# Fitting a nanobody to a mycobacterial synthase

How does a binder grip a surface where greasy side chains lie among charges and exposed backbone? It must cover the nonpolar parts without leaving polar groups buried and unpaired. This site poses that problem across helices and neighbouring loops of phthioceranic/hydroxyphthioceranic acid synthase from Mycobacterium.

The target sequence, possibly a single domain of the enzyme: MQRSERSQLRAELAELPLDEWPTRLRRLISEQVSLILRRTIDPDRPLTDYGLDSLGNLELRTRIETETGIRISSTDITTVRGLADHLCKKLAPAEDAPATM

The starting nanobody (VHH): EVQLVESGGGLVQAGGSLRLSCAASGFNLRYGVTTWYRQAPGKEREWVAAIFADGEAYYADSVKGRFTISRDNSKNTVYLQMNSLKPEDTAVYYCNVRRWVRGGRYVDYWGQGTQVTVSS

Predicted complex (target, then binder):
């Protein structure tokens, strides 16, 4: 039986004030990136500067989808901070964001 | 102007059921995150349940299995179905909406609350 890690993260976020979500998601992303790149990451530097290639990009996107339930594109993988902000917007989207065509 | 109006509270015997509604105007509830909180007299406000924009729902351990949060986009309303009610569920229940806005800011809207009283 698979552990329900996505359910645990979403439950944690639901209990947090919205302004704490970027920090919590940066922690999640940093942990996943460190497993792939085996090094400490500056949250403001492009992950490609650390050698994240297309295979690592795919692996990271897969891990993020597993943890958050949010599917992201390869171009959403920028920095730890940028990805965390992107995920925040997906999880609590603004009304001005297009929802449909 | 965003408004959230809770309704459906009342007096019910233990073991009974109630359905709370949170109707929104000035904002589409399919965006952001909608959350129910409750507050009993003399206690801190307690998170109860949340529904995310994608429809995924999450619950506090104290209500899991008894309460169900849902959203009807056509009525711009979020519901809290409360079953197997206990006296400790007695509280004012508040609807809250959180969402991001331009410039990296967020906004936080609250309703006025609806009283739920569960008698033994």
């Amino acid at each position: 039986m698979q552990r329900s890690e996505r359910s645990q993260l979403r439950a944690e976020l639901a209990e947090l004030p919205l302004d704490e979500w970027p920090t919590r998601l940066r922690r999640l992303i940093s942990e996943q990136v460190s497993l792939i790149l085996r090094r400490t990451i500056d949250p403001d530097r492009p992950l490609t500067d650390y050698g994240l290639d297309s295979l690592g990009n795919l692996e990271l996107r897969t891990r993020i989808e597993t943890e958050t339930g949010i599917r992201i594109s390869s171009t959403d993988i920028t920095t730890v901070r940028g990805l965390a902000d992107h995920l925040c917007k997906k999880l609590a989207p603004a009304e001005d964001a297009p929802a449909t065509m | 102007e965003v408004q959230l109006v809770e309704s459906g509270g009342g007096l019910v015997q233990a073991g009974g059921s109630l359905r709370l509604s949170c109707a929104a105007s000035g904002f589409n509830l399919r965006y952001g995150v909608t959350t129910w909180y409750r507050q009993a007299p003399g206690k801190e406000r307690e998170w109860v349940a949340a529904i995310f924009a994608d429809g995924e729902a999450y619950y506090a351990d104290s209500v899991k299995g008894r309460f169900t949060i849902s959203r009807d986009n056509s009525k711009n309303t979020v519901y809290l179905q409360m079953n197997s009610l206990k006296p400790e569920d007695t509280a004012v229940y508040y609807c809250n909406v959180r969402r991001w806005v331009r410039g990296g800011r967020y906004v936080d809207y609250w309703g006025q609350g609806t009283q739920v009283t569960v008698s033994s």

Every structure and binding effect described here is predicted by computation, not measured. Numbering runs sequentially along each chain, not by an antibody scheme, and residues belong to the binder unless marked as the target's. Each round mutates the working design, the best so far, and its mutations are discarded unless stated otherwise.

## Round 1: R98F and Y106N

Problem: What happens when the CDR3 loop takes R98F and Y106N?

Solution: Predicted binding is far weaker, and no reliable complex emerges. R98 had hydrogen-bonded to the backbone of target A14 and L16, while Y106 lay against target L18 and D19. Phenylalanine cannot make those bonds and asparagine offers less surface, so either mutation could be responsible.

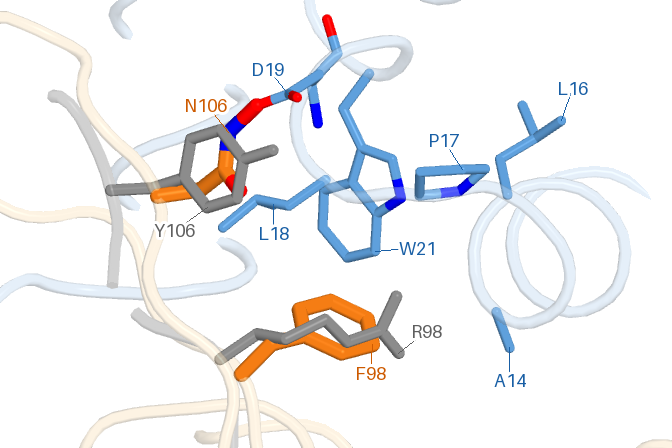
R98F and Y106N near target A14, L16, L18 and D19, with old side chains gray, new ones orange and target residues blue. In every panel, a dashed line is a polar contact in that particular model; the description keeps to bonds found in a majority of the models.

## Round 2: G26K and G32I

Problem: How do G26K and G32I, both replacing CDR1 glycines, fare?

Solution: The pair underperforms badly in silico, leaving the binder's placement uncertain. G26 had no consistent contact, but G32 made a backbone-to-backbone hydrogen bond with target P93. A branched side chain may obstruct that close approach, though G32I is not tested alone.

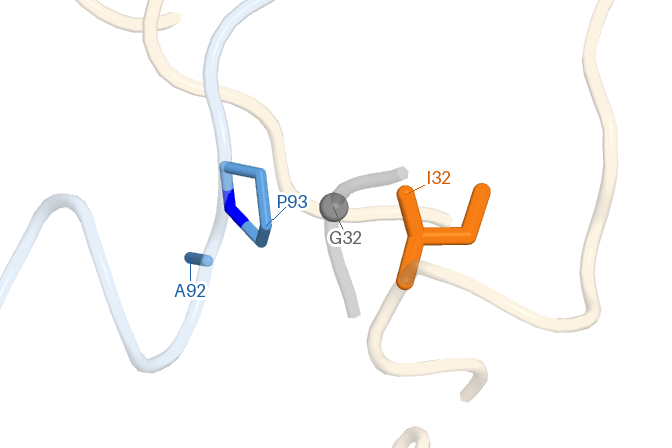
G32I beside target A92 and P93.

## Round 3: Y31I

Problem: What does Y31I, an aromatic-to-aliphatic swap in CDR1, do?

Solution: It is expected to hurt. Tyrosine lies along target P93, A94 and E95, whereas isoleucine misses the alanine. The shorter side chain probably covers this loop less well.

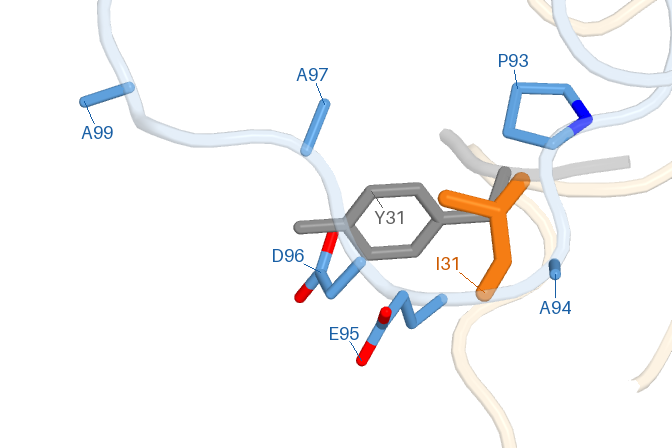
Y31I with target P93, A94 and E95.

## Round 4: Y58L and R98H

Problem: What follows from Y58L in CDR2 with R98H in CDR3?

Solution: The predicted effect is strongly negative, with no dependable binding geometry. The pair removes a ring that rested on target S7, R10 and A11, along with the arginine that reached the target backbone. Both replacements may be too short, but their effects cannot be separated.

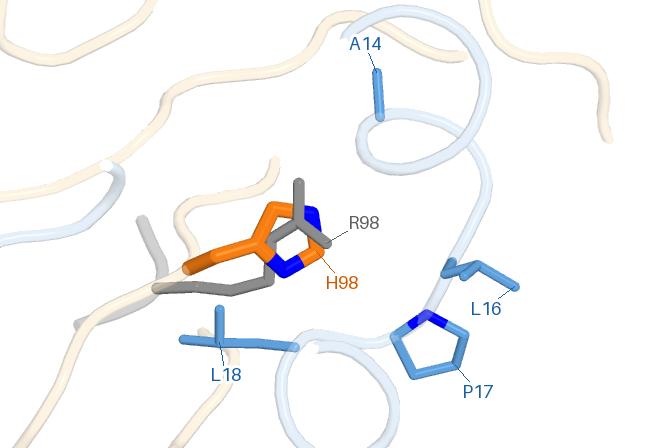
R98H near target A14, L16, P17 and L18.

## Round 5: Y31F and G32A

Problem: Y31F removes a hydroxyl from CDR1 and G32A adds a methyl. What results?

Solution: Predicted binding is weaker. F31 touches target E95 but loses target P93 and A94, and A32 lacks glycine's backbone bond to target P93. Either small change may shift how the two loops meet.

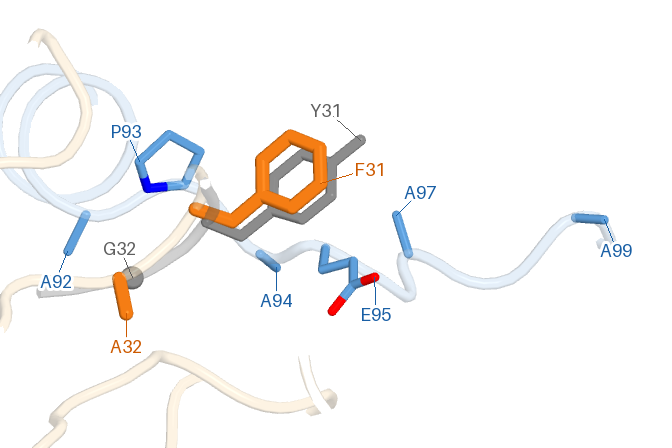
Y31F and G32A with target A92 through E95.

## Round 6: Y106T

Problem: How does shrinking a CDR3 side chain through Y106T play out?

Solution: It outperforms the working design in silico and is kept. Threonine still meets target L18 and D19, so these contacts need no ring. Elsewhere, binder R99 gains a salt bridge to target E95, suggesting that CDR3 settles more favorably.

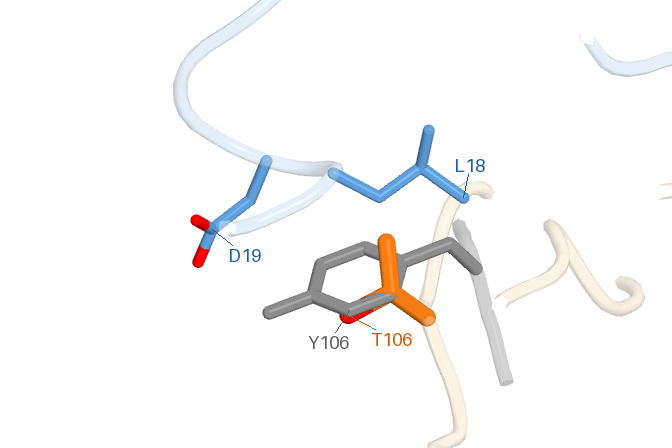
Y106T beside target L18 and D19.

## Round 7: D54R

Problem: What is the effect of D54R, a charge reversal in CDR2?

Solution: It is expected to hurt greatly, and the binder finds no convincing position. D54 had formed a salt bridge with target R10. Arginine likely turns that attraction into repulsion.

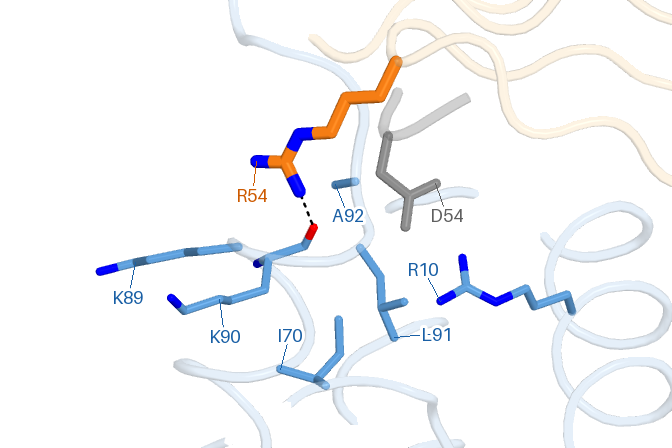
D54R with target R10, K89, K90 and L91.

## Round 8: Y31M

Problem: How does CDR1 respond to the flexible side chain of Y31M?

Solution: The predicted effect is negative. Methionine retains target P93 but gives up target A94 and E95. As with isoleucine, hydrophobicity alone seems a poor substitute for tyrosine's broad ring and polar tip.

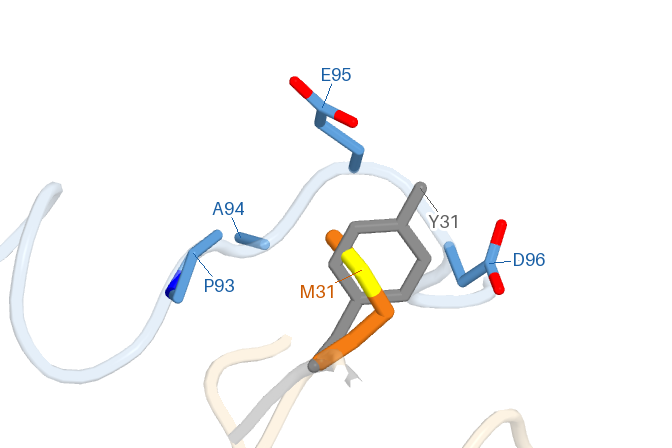
Y31M alongside target P93 through D96.

## Round 9: A53P and Y58F

Problem: What do A53P and Y58F do together in CDR2?

Solution: Predicted binding is stronger, and both join the working design. P53 keeps the contact with target P93 and adds target A92. The ring at 58 shifts from target S7 and R10 to target R10, A11 and A14, a plausibly better setting for phenylalanine. Proline may also stiffen the loop, so neither mutation earns sole credit.

Neighbours adjust too. Framework W47 gains a hydrogen bond to the backbone of target A14, F52 trades target L91 for target L13, and R98 loses both backbone bonds while meeting target P17.

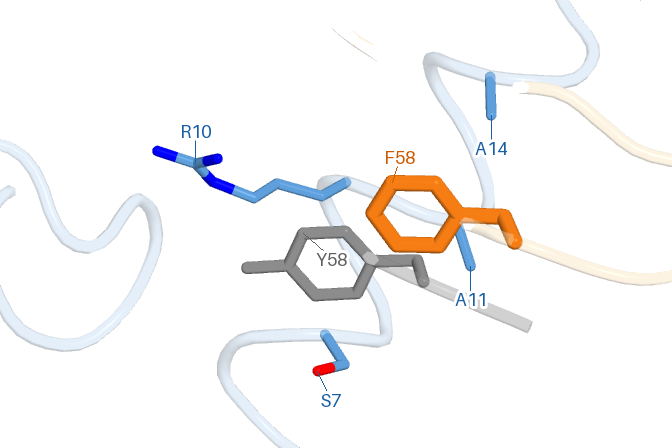
Y58F with target S7, R10, A11 and A14.

## Round 10: N28S

Problem: What comes of N28S, a polar exchange in CDR1?

Solution: Predicted binding is essentially unchanged, so N28 stays. Both side chains only graze target E95. The salt bridge from R102 to target D96 disappears, hinting that it contributes little.

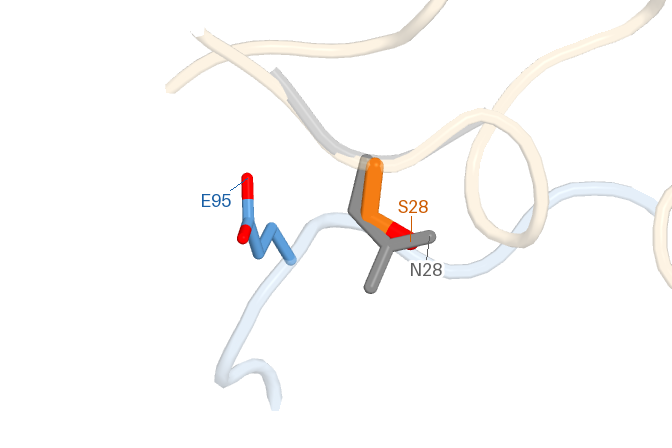
N28S near target E95.

## Round 11: R98L

Problem: How does R98L, a nonpolar replacement in CDR3, perform?

Solution: It underperforms severely in silico and yields no trustworthy complex. R98 now rests against target P17 and L18, which might seem to suit leucine, so these contacts do not explain the loss. Length or a polar tip may matter.

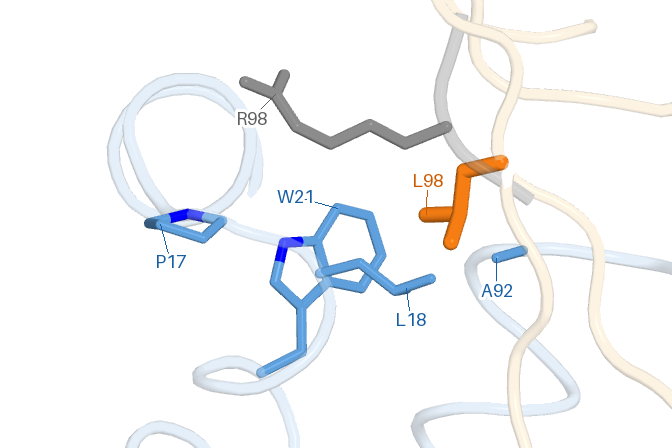
R98L with target P17, L18, W21 and A92.

## Round 12: N28T and F58Y

Problem: What happens with N28T in CDR1 and the CDR2 reversion F58Y?

Solution: The pair is expected to hurt. T28 still only brushes target E95, while Y58 keeps target R10 but leaves target A11 and A14. F52 loses target L13 and E56 loses a salt bridge to target R10, although R98 regains its bond to target A14. Since position 28 tolerates serine, the restored hydroxyl at 58 is the likelier cause.

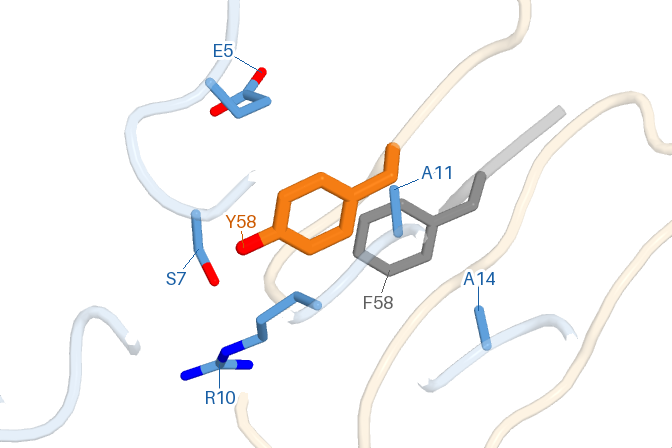
F58Y beside target S7, R10, A11 and A14.

## Round 13: F58L and T106F

Problem: F58L takes a ring from CDR2 and T106F adds one to CDR3. What is the balance?

Solution: Predicted binding is much weaker, with no well-defined docking. Leucine may cover target R10, A11 and A14 less fully, and phenylalanine may suit target L18 and D19 less well than small, polar threonine. Either could dominate.

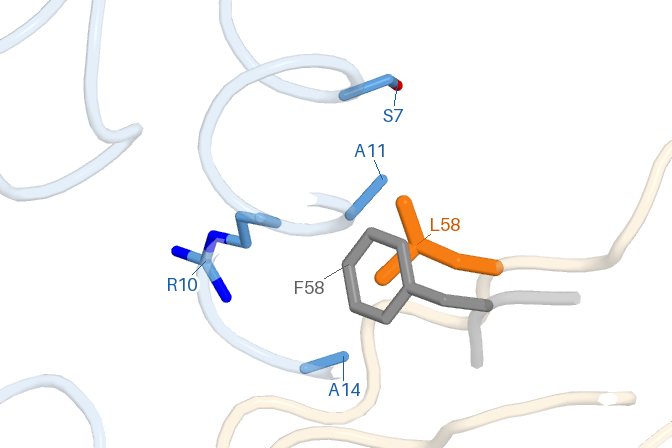
F58L with target S7, R10, A11 and A14.

## Round 14: F58L and R98Y

Problem: What if F58L is paired with R98Y in CDR3?

Solution: The predicted effect is large and negative, and the complex is too uncertain to interpret. The pair removes the ring over target A11 and A14 and replaces the arginine beside target P17 and L18. Every ring tried at 98 accompanies a steep loss, though always with a second mutation.

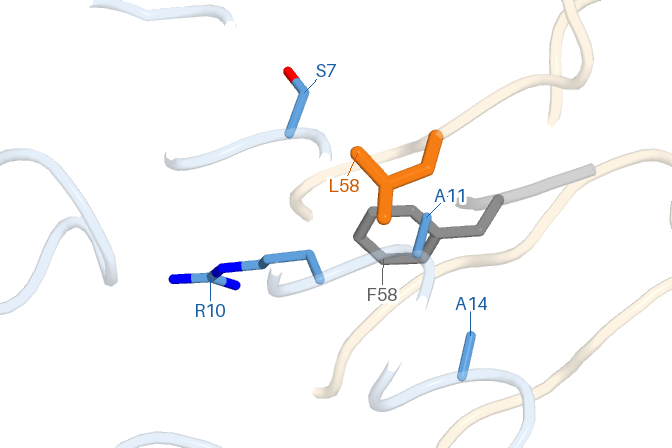
F58L near target S7, R10, A11 and A14.

## Round 15: V33I and W100F

Problem: How do two hydrophobic swaps fare, V33I in CDR1 and W100F in CDR3?

Solution: They underperform by a wide margin in silico. I33 meets target W21 as valine does. F100 keeps target L18, C88 and A92 and adds target W21, but loses target P22 and tryptophan's hydrogen bond to the backbone of target A92.

Y31, F52 and P53 also lose packing, despite gains at F58 and R98. The missing indole, with its larger face and NH donor, is a plausible cause, but V33I may contribute.

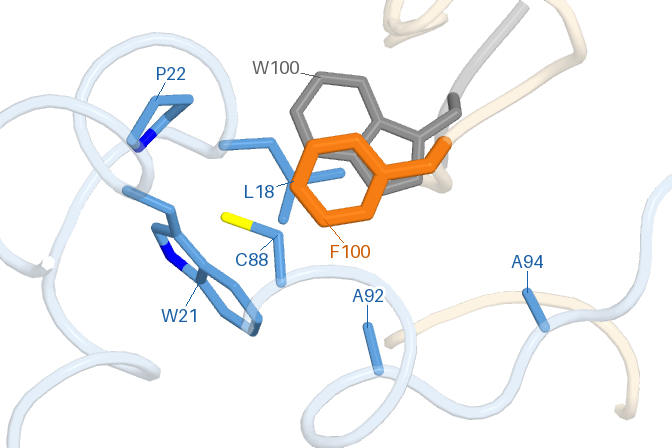
W100F among target L18, W21, P22, C88 and A92.

## Round 16: F52Y and E56D

Problem: What do F52Y and E56D do in CDR2?

Solution: They are expected to hurt severely, and no credible binding mode appears. F52 had nestled among target R10, L13, A14 and W21, where an added hydroxyl may lack room or a partner. Aspartate may also fall short of the salt bridge from E56 to target R10. Neither explanation is tested separately.

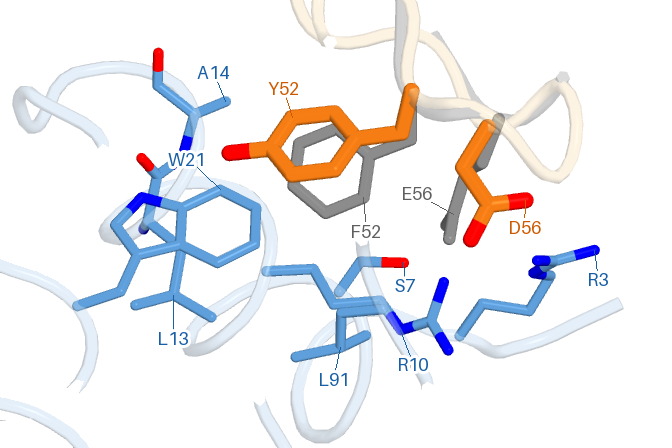
F52Y and E56D, laid onto the earlier design's pose, with target R10, L13, A14 and W21.

## Round 17: Y31H

Problem: How does a different CDR1 ring, Y31H, compare?

Solution: Predicted binding is far weaker. Tyrosine's packing on target P93, A94 and E95 gives way to glancing contact with target A92, P93 and A94. F52 loses target L13 and R102 loses its salt bridge, although R99 and W100 gain loop contacts. Histidine may be too small and polar here.

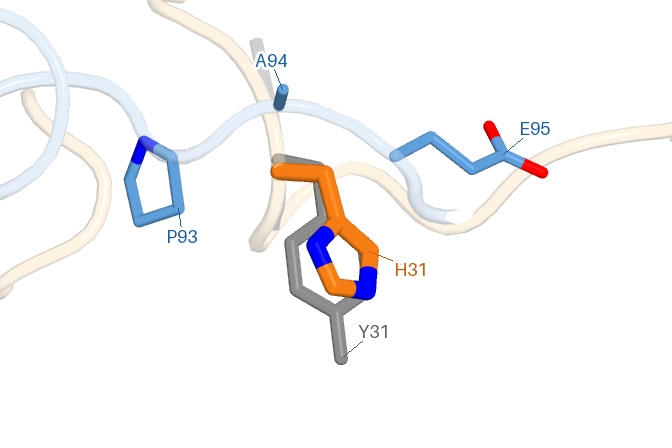
Y31H beside target P93, A94 and E95.

## Round 18: R98Q and R102S

Problem: R98Q and R102S remove two positive charges from CDR3. What follows?

Solution: The predicted effect is positive, and both are kept. Q98 preserves packing against target P17 and L18 and adds a hydrogen bond to the latter's backbone. S102 gives up the salt bridge to target D96 and makes no lasting contact. Glutamine shares arginine's flexible stem and polar tip, which may explain its fit, though neither mutation is tested alone.

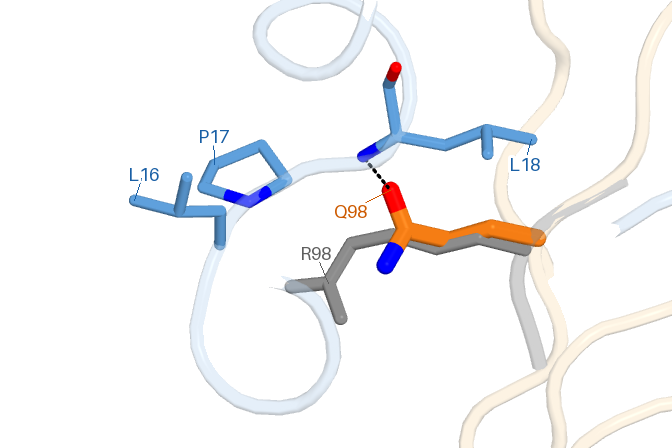
R98Q with target L16, P17 and L18.

## What this target wants

The best design carries A53P, Y58F, R98Q, R102S and Y106T. It far outperforms the start in silico, and its interface is modelled with confidence.

Its sequence: EVQLVESGGGLVQAGGSLRLSCAASGFNLRYGVTTWYRQAPGKEREWVAAIFPDGEAFYADSVKGRFTISRDNSKNTVYLQMNSLKPEDTAVYYCNVQRWVSGGRTVDYWGQGTQVTVSS

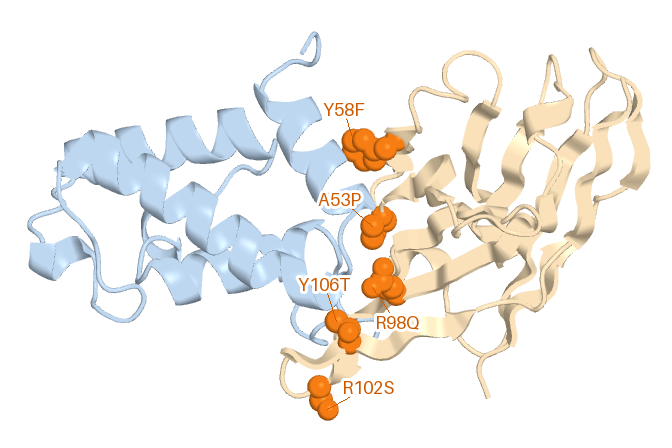
The final complex, with the target pale blue, the binder pale orange and side chains that differ from the start as orange spheres.

On the target's helical surface, the predictions favor nonpolar rings at binder positions 52 and 58, accompanied by P53 and framework W47, with acidic D54 and E56 pairing with target R10. Along the target loop around P93, they favor tyrosine at 31 and, less certainly, glycine at 32.

Around target L18 and W21, they favor a flexible hydrogen-bond donor at 98 and small threonine at 106, with V33 and W100 retained. The charge at 102 appears dispensable.

The clearest things to avoid are arginine at 54, leucine at 98, and isoleucine, methionine or histidine at 31, each of which weakens predicted binding alone. Paired mutations also caution against rings at 98, leucine at 58, hydroxyls on the rings at 52 and 58, and a smaller ring at 100.